Mutational analysis of a minibinder against a Panacea domain protein

The target was the antitoxin SocA-like Panacea domain-containing protein from Actinotignum.

Target sequence: MASITHVAGYILQRCGDMTTMKMQKLAFYSQAHCLATRGYPLFPEDFQAWRGGPVSPALFNQHRGKFIIRKGELDSTITADEAQIVNEVVDRLAQLSGNQLSARTHSEDPWKNMREGLSPIEIGDRLISKESLQSYYSQHPVLG

Starting binder sequence: VLEIYNFHKRKFEAVMASTPKKQHKKALAIHFGKESAKYNKILAKWQAKVAAGEAAGLDGSPEVKRNRNIVQILELHLNAIETNYWQYTH

Modelled complex:
Amino acid sequence: MASITHVAGYILQRCGDMTTMKMQKLAFYSQAHCLATRGYPLFPEDFQAWRGGPVSPALFNQHRGKFIIRKGELDSTITADEAQIVNEVVDRLAQLSGNQLSARTHSEDPWKNMREGLSPIEIGDRLISKESLQSYYSQHPVLG
Amino acid sequence: VLEIYNFHKRKFEAVMASTPKKQHKKALAIHFGKESAKYNKILAKWQAKVAAGEAAGLDGSPEVKRNRNIVQILELHLNAIETNYWQYTH
């Protein structure tokens, strides 16, 4: 099982420099895709339903204070099987901006359900469970 | 790109500098909401221009390419507003 940091490092190796928002969303969809298609998590770290979309606090601590994160800033060591999962996601989604990926998450139940009762600008940090990711994205594939 | 981030960082900092510390969370949320609405409104306008050009079959035209670049810049502004807000709320 990879760490979210190593997965994010691999995303950077494949895609180059990107905004930290985009990196968070590509890591999110990599986990969702793995849970939905393989039935196990790609990494143990969880996402929370922050107002701007899903964010992992563990990954956030690796890029706190940065707007852009650069290729090579994070260790990218993952297995070939883990890389295949990430490649499937980035090959389809990496052309989207961080804003587009974030907006997509706002329309999907895992994030939306954890924002229930909050205004659009309200701070929130409710857990998006691995079970909700697996359940939703099994029926609404990440890759379509 | 870093210039856009720092532009919005300075705006958030100015709000905090003009606000008592106990009111920072509320003032930052108001500022975030106002700036996000402003840029989302502008973004929607330029996205519509891109969509109209694409529907007219003008995808490769200089005008559609220019309008796509404007959309990308506006998305960077929204990204910068959100990312700055993360630093002050999390």

All structures and outcomes were computational predictions, and none was measured in an assay.

1. N79E was predicted to be strongly stabilizing for binding relative to the starting design. On binder helix 3, N79 had hydrogen-bonded to target T19 and packed against T19, M21 and F67. Glutamate kept these contacts and also reached target G98 and N99, hydrogen-bonding to their backbone. Binder E75 and L78 gained contact with target Q100 and N99, respectively, while binder E82 lost target G52. Target G98 and N99 lie at the start of a helix, where exposed backbone amides probably suited the longer, negatively charged side chain. This mutant became the baseline.

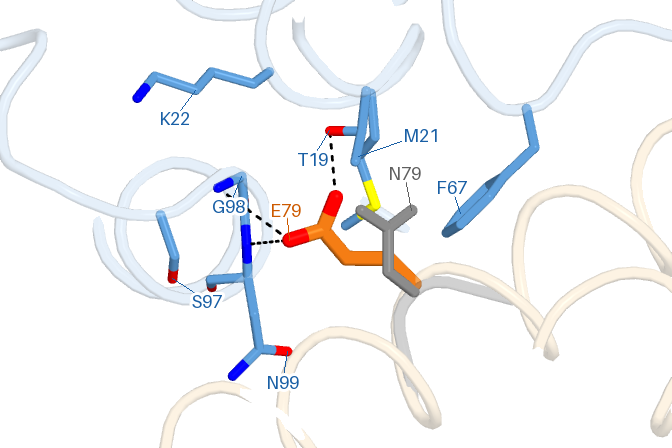
N79E near target T19, M21, G98 and N99, with the old side chain in gray, the new one in orange and target residues in blue. These views use one predicted model apiece and draw its polar contacts as dashes; the text goes by what most predictions agree on, which may be fewer bonds.

2. With E75D+E79R present, the binder's hold on the target was expected to loosen greatly. On helix 3, D75 lost the hydrogen bond to target S97 and bonded to the N99 backbone instead. R79 kept a bond to the target G98 backbone but lost those to T19 and N99, and the salt bridge between binder E82 and target R51 disappeared. Charge reversal at position 79 was a plausible cause, although both mutations may have contributed. Neither was kept.

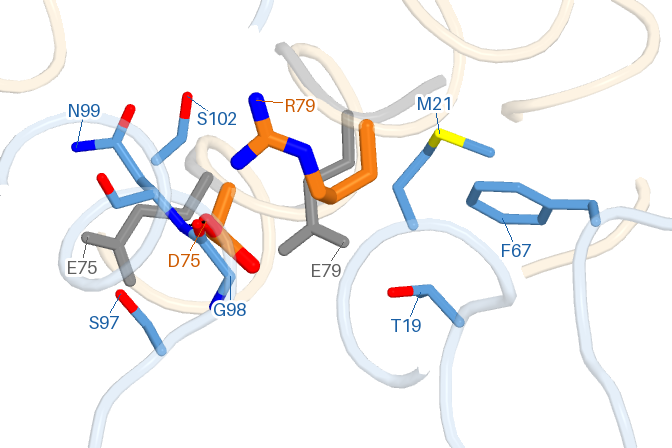
E75D+E79R beside target T19, F67, S97, G98 and N99.

3. Upon E79Y, the complex was predicted to form far less readily than with the baseline. Tyrosine hydrogen-bonded to target T20 and the M21 backbone, giving up T19, G98 and N99. The binder shifted on the target, and its E75 lost the bond to target S97. A bulky, neutral ring apparently could not replace the carboxylate at this site, and E79 was retained.

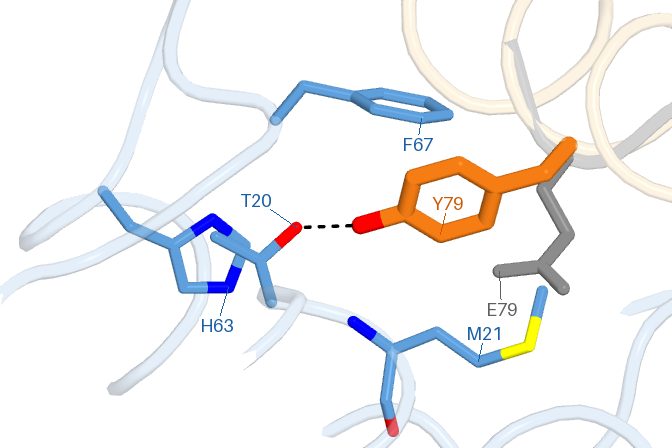
E79Y with target T20, M21, H63 and F67, the old binder superimposed on the new pose.

4. When H90W was introduced into the baseline, predicted binding was weakened. At the binder's C-terminus, both histidine and tryptophan lay against target W50 and hydrogen-bonded through their own backbone to target R64. The contacts therefore did not explain the loss. The mutation was dropped.

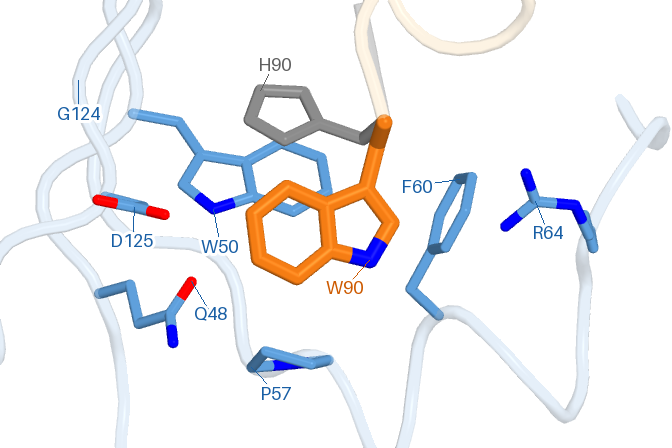
H90W near target W50, F60 and R64.

5. For the H90D mutant, modelled binding was about the same as for the baseline. Aspartate exchanged the packing against target W50 and the backbone-mediated bond to R64 for a salt bridge with R64. Elsewhere, binder E82 lost its salt bridge to target R51, while binder K25, A29 and E82 picked up other contacts. These gains and losses may have cancelled, and H90 was kept.

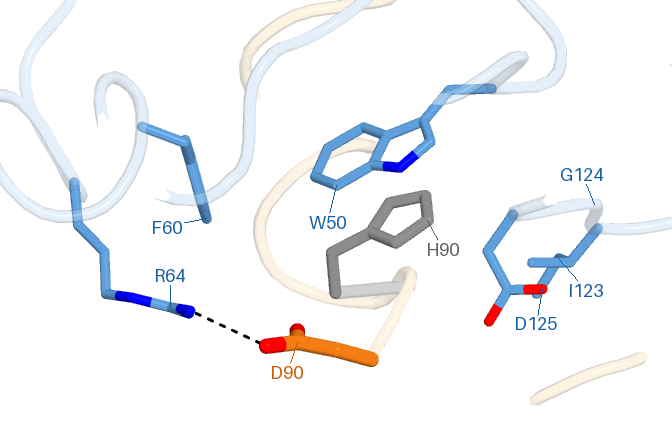
H90D near target W50, F60 and R64.

6. The affinity of the F32A+Q87D mutant was estimated to be close to that of the baseline. On helix 2, F32 had rested against target R51 and I121, whereas alanine only grazed R51. On helix 3, D87 replaced the marginal contacts of glutamine with a hydrogen bond to the target G65 backbone. Binder E82 also regained its bond to the target G52 backbone. Either the phenyl ring contributed little or its loss was offset. The baseline was unchanged.

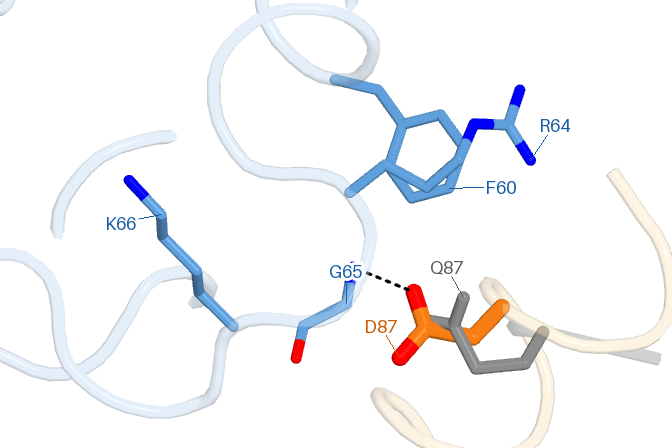
Q87D beside target F60, R64, G65 and K66.

7. E75D+E79D was computed to be destabilizing for binding. Both mutations preserved the charge but shortened the side chain by one methylene. D75 still hydrogen-bonded to target S97 and added a bond to N99. D79 kept target T19, M21 and F67 but no longer reached the G98 and N99 backbone, suggesting that length mattered as well as charge. Because mutant 2 also carried E75D, the smaller loss here indicated that position 79 tolerated aspartate better than arginine. Both glutamates were retained.

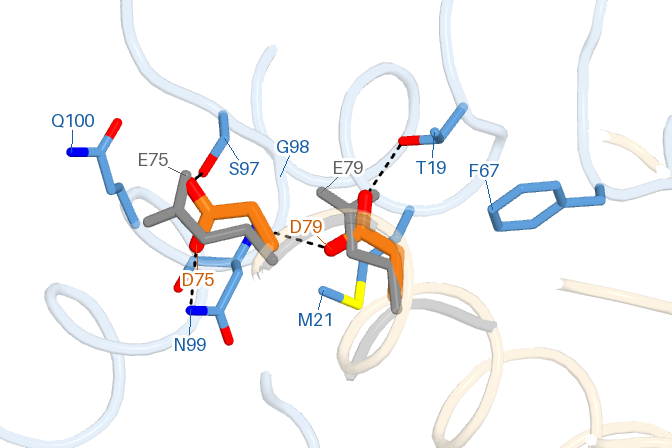
E75D+E79D with target T19, S97, G98 and N99.

8. With V1A+F32A present, the binder's hold on the target was expected to tighten. At the N-terminus, A1 packed against target F67 and I68 as valine had, while A32 again gave up most of the ring's contacts. Binder K25 and A29 gained packing against target I123 and I121, respectively, and binder E82 bonded to the target G52 backbone. The smaller side chains may have let the binder settle differently, but neither could be credited alone, particularly as F32A had brought no gain in mutant 6. Both joined N79E in the baseline.

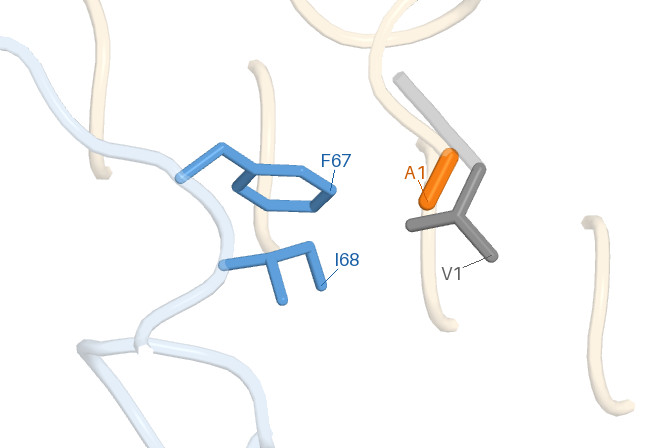
V1A beside target F67 and I68.

9. Upon Y85L+W86N, the complex was predicted to form more readily. On helix 3, L85 kept the tyrosine's contact with target R51 and added I123, a suitable aliphatic partner for leucine. N86 retained target W50 and F60 but lost the tryptophan's contacts with M21, V55 and H63. Binder A29 switched from target I121 to I123. Better packing around I123 may have accounted for the gain, although the mutations were not tested separately. Both were carried into the new baseline.

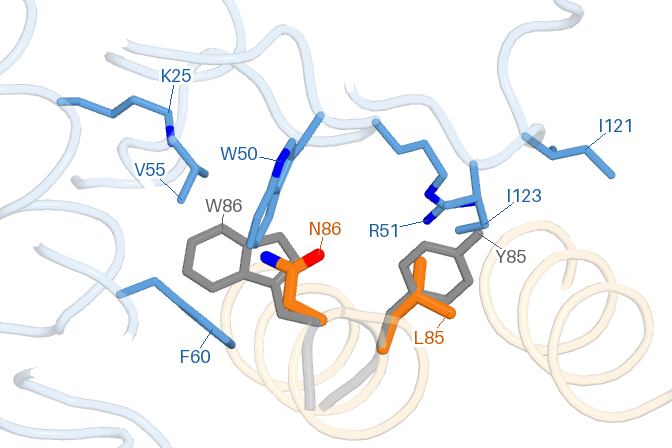
Y85L+W86N with target W50, R51, F60 and I123.

10. When E79K+N86Y was introduced into the baseline, predicted binding was greatly weakened. The binder could not be placed reliably on the target, so no new contacts could be assigned. Lysine removed the carboxylate that had bonded to target T19, G98 and N99, and the loss agreed with the earlier replacements of E79. A contribution from Y86, at the position that had faced target W50 and F60, could not be excluded. The pair was discarded.

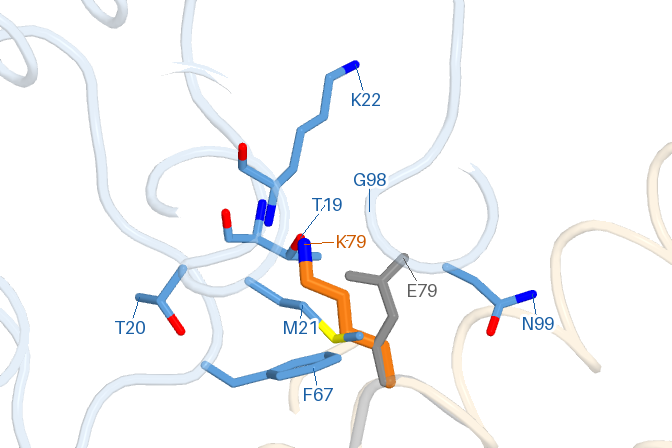
E79K superimposed on the baseline pose, with target T19, M21, G98 and N99.

11. For the T89I+H90Y mutant, modelled binding hardly differed from that of the baseline. At the end of helix 3, I89 lay against target I123 as threonine had. Y90 kept the histidine's contacts and added packing against target F60 and I123 and a hydrogen bond to the G124 backbone, while binder K25 lost target I123. The extra terminal contacts brought no net benefit, and neither mutation was kept.

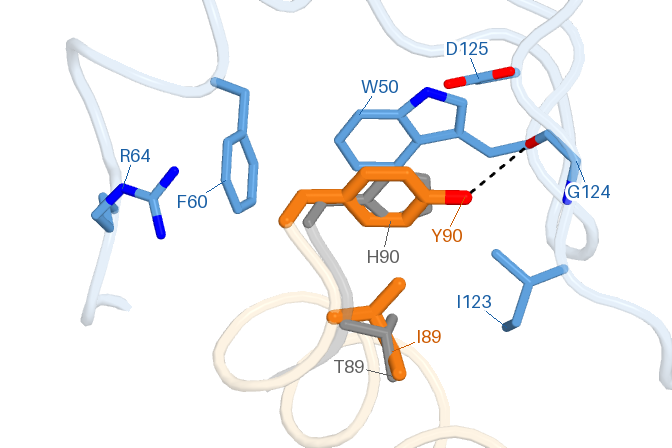
T89I+H90Y near target W50, F60, I123 and G124.

12. The affinity of the K25I+L76Y mutant was estimated to be similar to that of the baseline. On helix 2, I25 preserved the contact with target I123. On helix 3, Y76 stayed against target F67 and also reached T19, while binder H90 lost its bond to target R64. Both sites appeared to accept other side chains capable of nonpolar packing. The baseline stood.

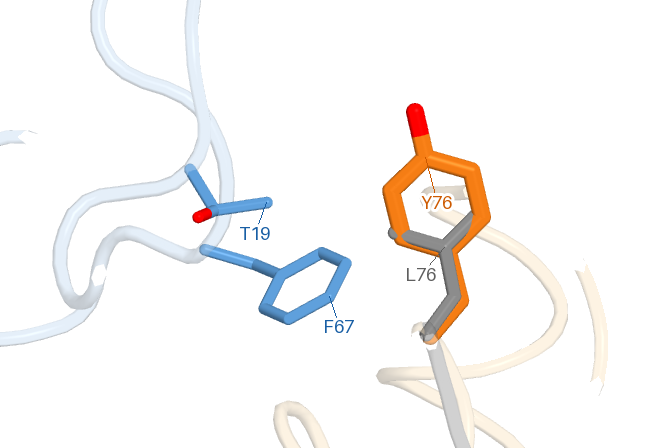
L76Y beside target T19 and F67.

13. N86W+T89I was computed to be neutral for binding. The restored tryptophan recovered its contacts with target M21, V55 and H63. I89 remained against target I123, which binder K25 again lost. A large ring at position 86 thus appeared unnecessary. This hinted that Y85L had driven the gain in mutant 9, although the accompanying T89I left that uncertain. Neither mutation was adopted.

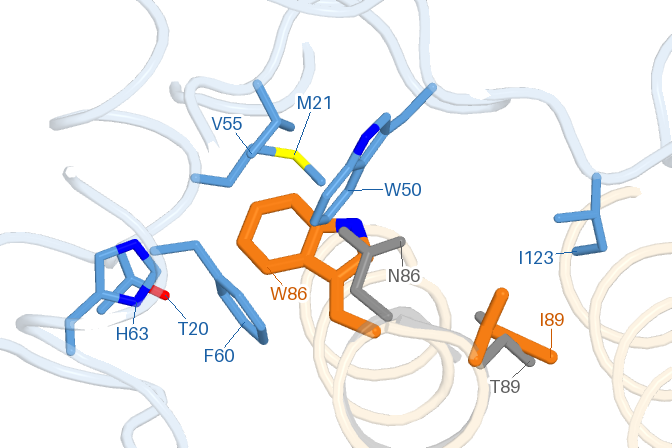
N86W+T89I with target M21, W50, V55, F60, H63 and I123.

14. With L85K+T89K present, the binder's hold on the target was expected to loosen. K85 only brushed target R51 and I123, against which leucine had packed, whereas K89 maintained contact with I123. Binder A29 lost target I123, and binder H90 lost its bond to target R64. Added positive charge probably suited neither the hydrophobic I123 nor the cationic R51, but the effects of the two lysines could not be separated. L85 and T89 were retained.

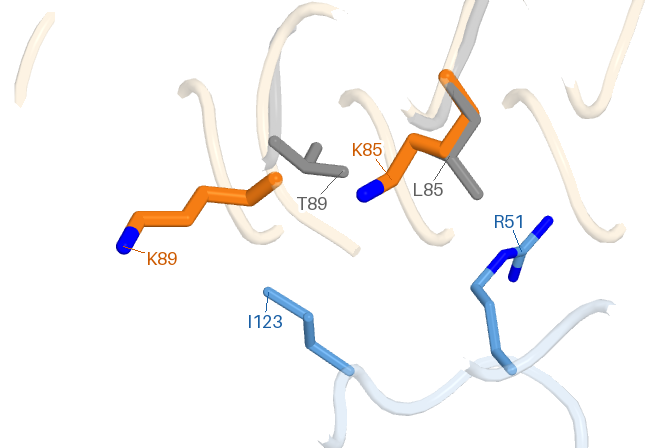
L85K+T89K beside target R51 and I123.

15. Upon Y5F, the complex was predicted to form about as readily as before. On helix 1, either ring rested against target F67, so the tyrosine hydroxyl appeared to contribute little. The baseline kept Y5.

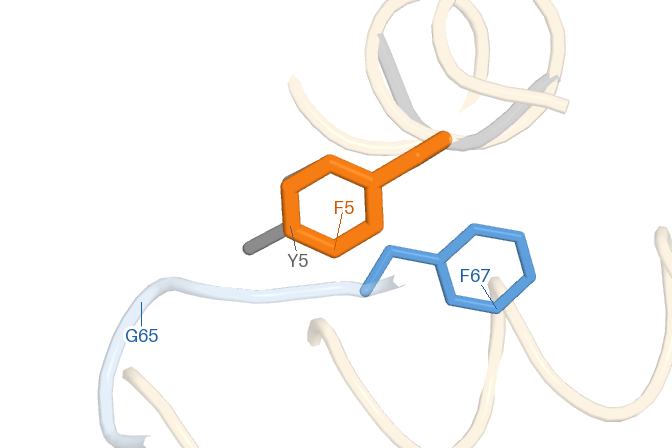
Y5F near target G65 and F67.

16. When Y5Q+I30T was introduced into the baseline, predicted binding was left essentially unchanged. Q5 still packed against target F67, and T30 on helix 2, like isoleucine, made only glancing contact with target I121. Position 5 therefore did not seem to need an aromatic ring, and position 30 seemed peripheral. Neither mutation was carried forward.

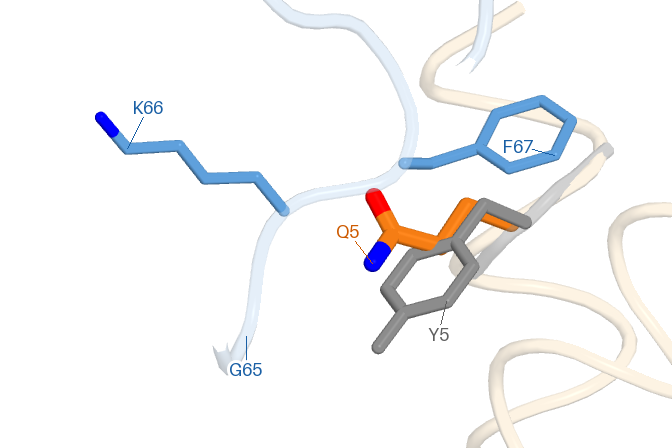
Y5Q near target G65, K66 and F67.

17. For the Q87F+H90Q mutant, modelled binding was on a par with the baseline. F87 kept its own backbone bond to target R64 and traded the glutamine's bond to the G65 backbone for packing against R64 and G65. Q90 preserved the histidine's contacts and added target F60. The tolerance may partly have reflected that both positions held R64 through main-chain atoms. The baseline was retained.

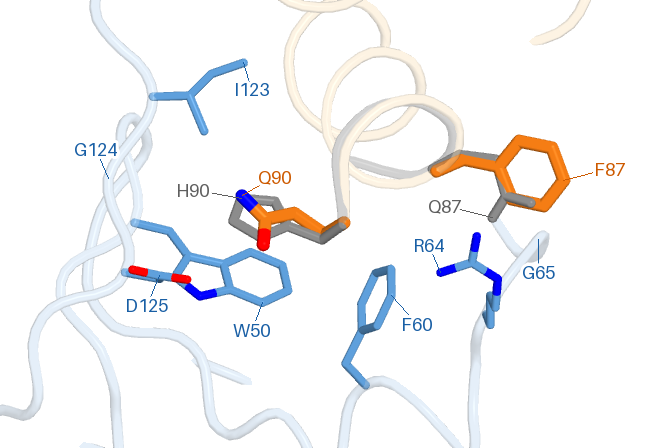
Q87F+H90Q with target W50, F60, R64 and G65.

18. The affinity of the G33Y+N86V mutant was estimated to be near that of the baseline. On helix 2, G33 had scarcely reached the target, whereas tyrosine lay against target P120 and I121. V86 contacted target W50 and F60 as asparagine had, and binder H90 gained target I123. Covering more of this target loop gave no evident advantage, and the pair was not kept.

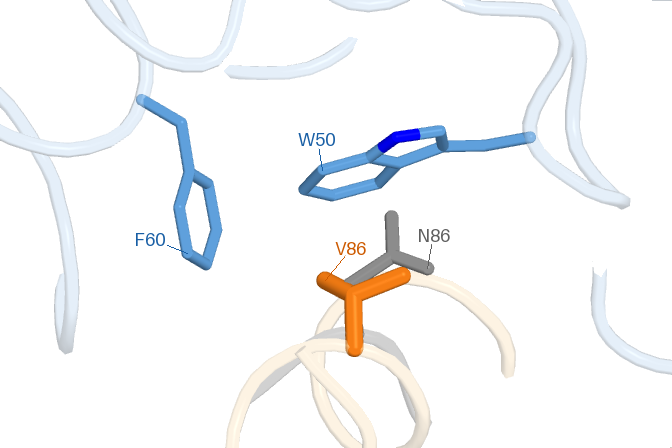
N86V beside target W50 and F60.

19. Y5E+L85R was predicted to be strongly destabilizing for binding. E5 still touched target F67, but binder A1 no longer did. R85 gave up target I123 for packing and a hydrogen bond at I121, and placed its positive charge close to target R51. As in mutant 14, binder A29 lost target I123 and binder H90 lost its bond to target R64. Repulsion and poorer packing at position 85 would fit both mutants, although a carboxylate against target F67 may also have been costly. Neither mutation was kept.

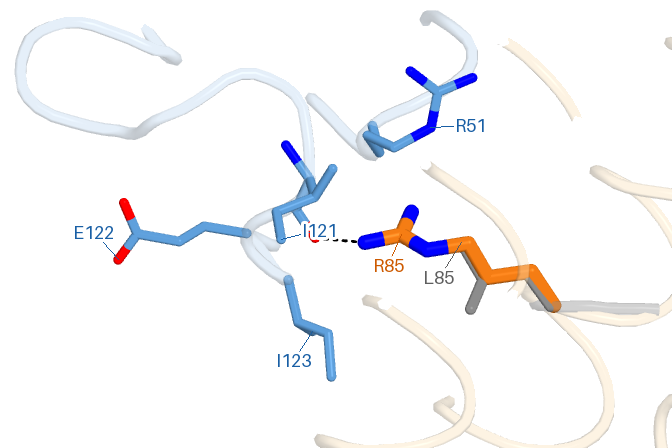
L85R near target R51, I121, E122 and I123.

The best design overall was mutant 9, which carried V1A+F32A+N79E+Y85L+W86N. It was predicted to bind far better than the starting design, and its interface was modelled with confidence.

Final binder sequence: ALEIYNFHKRKFEAVMASTPKKQHKKALAIHAGKESAKYNKILAKWQAKVAAGEAAGLDGSPEVKRNRNIVQILELHLEAIETNLNQYTH

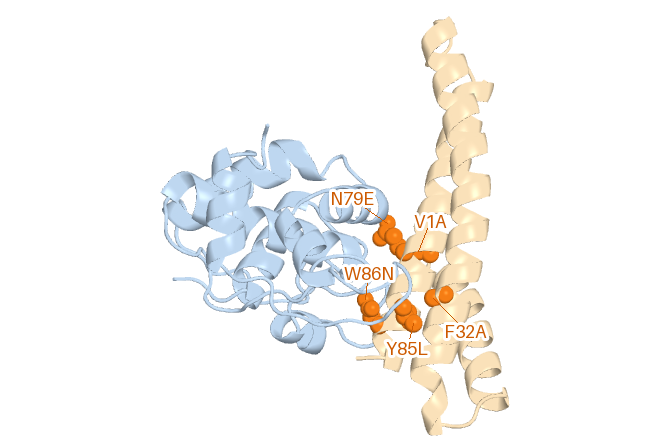
The final complex, with the target in pale blue, the binder in pale orange and side chains that differ from the start as orange spheres.

The predictions favored an interface carried by binder helix 3, above all by a glutamate at position 79 that reached both target T19 and the backbone of G98 and N99. Every mutant with a shorter, aromatic or cationic residue there fared worse. Leucine was favored at position 85, against target R51 and I123, although this position was only changed in paired mutations. Binder E75 bonded to target S97, binder E82 formed a salt bridge with target R51, and binder A1, Y5, L76, A80 and T83 surrounded target F67, but the individual importance of these contacts was not established.

Elsewhere, the predictions favored modest side chains or showed little preference. Alanine sufficed at binder positions 1 and 32, position 86 accepted asparagine, valine or tryptophan, and added rings at positions 33, 76, 87 and 90 brought no gain in the mutants tested. The changes to avoid, as modelled, were replacing E79, placing tryptophan at position 90 and, probably, putting a positive charge at position 85 next to target R51.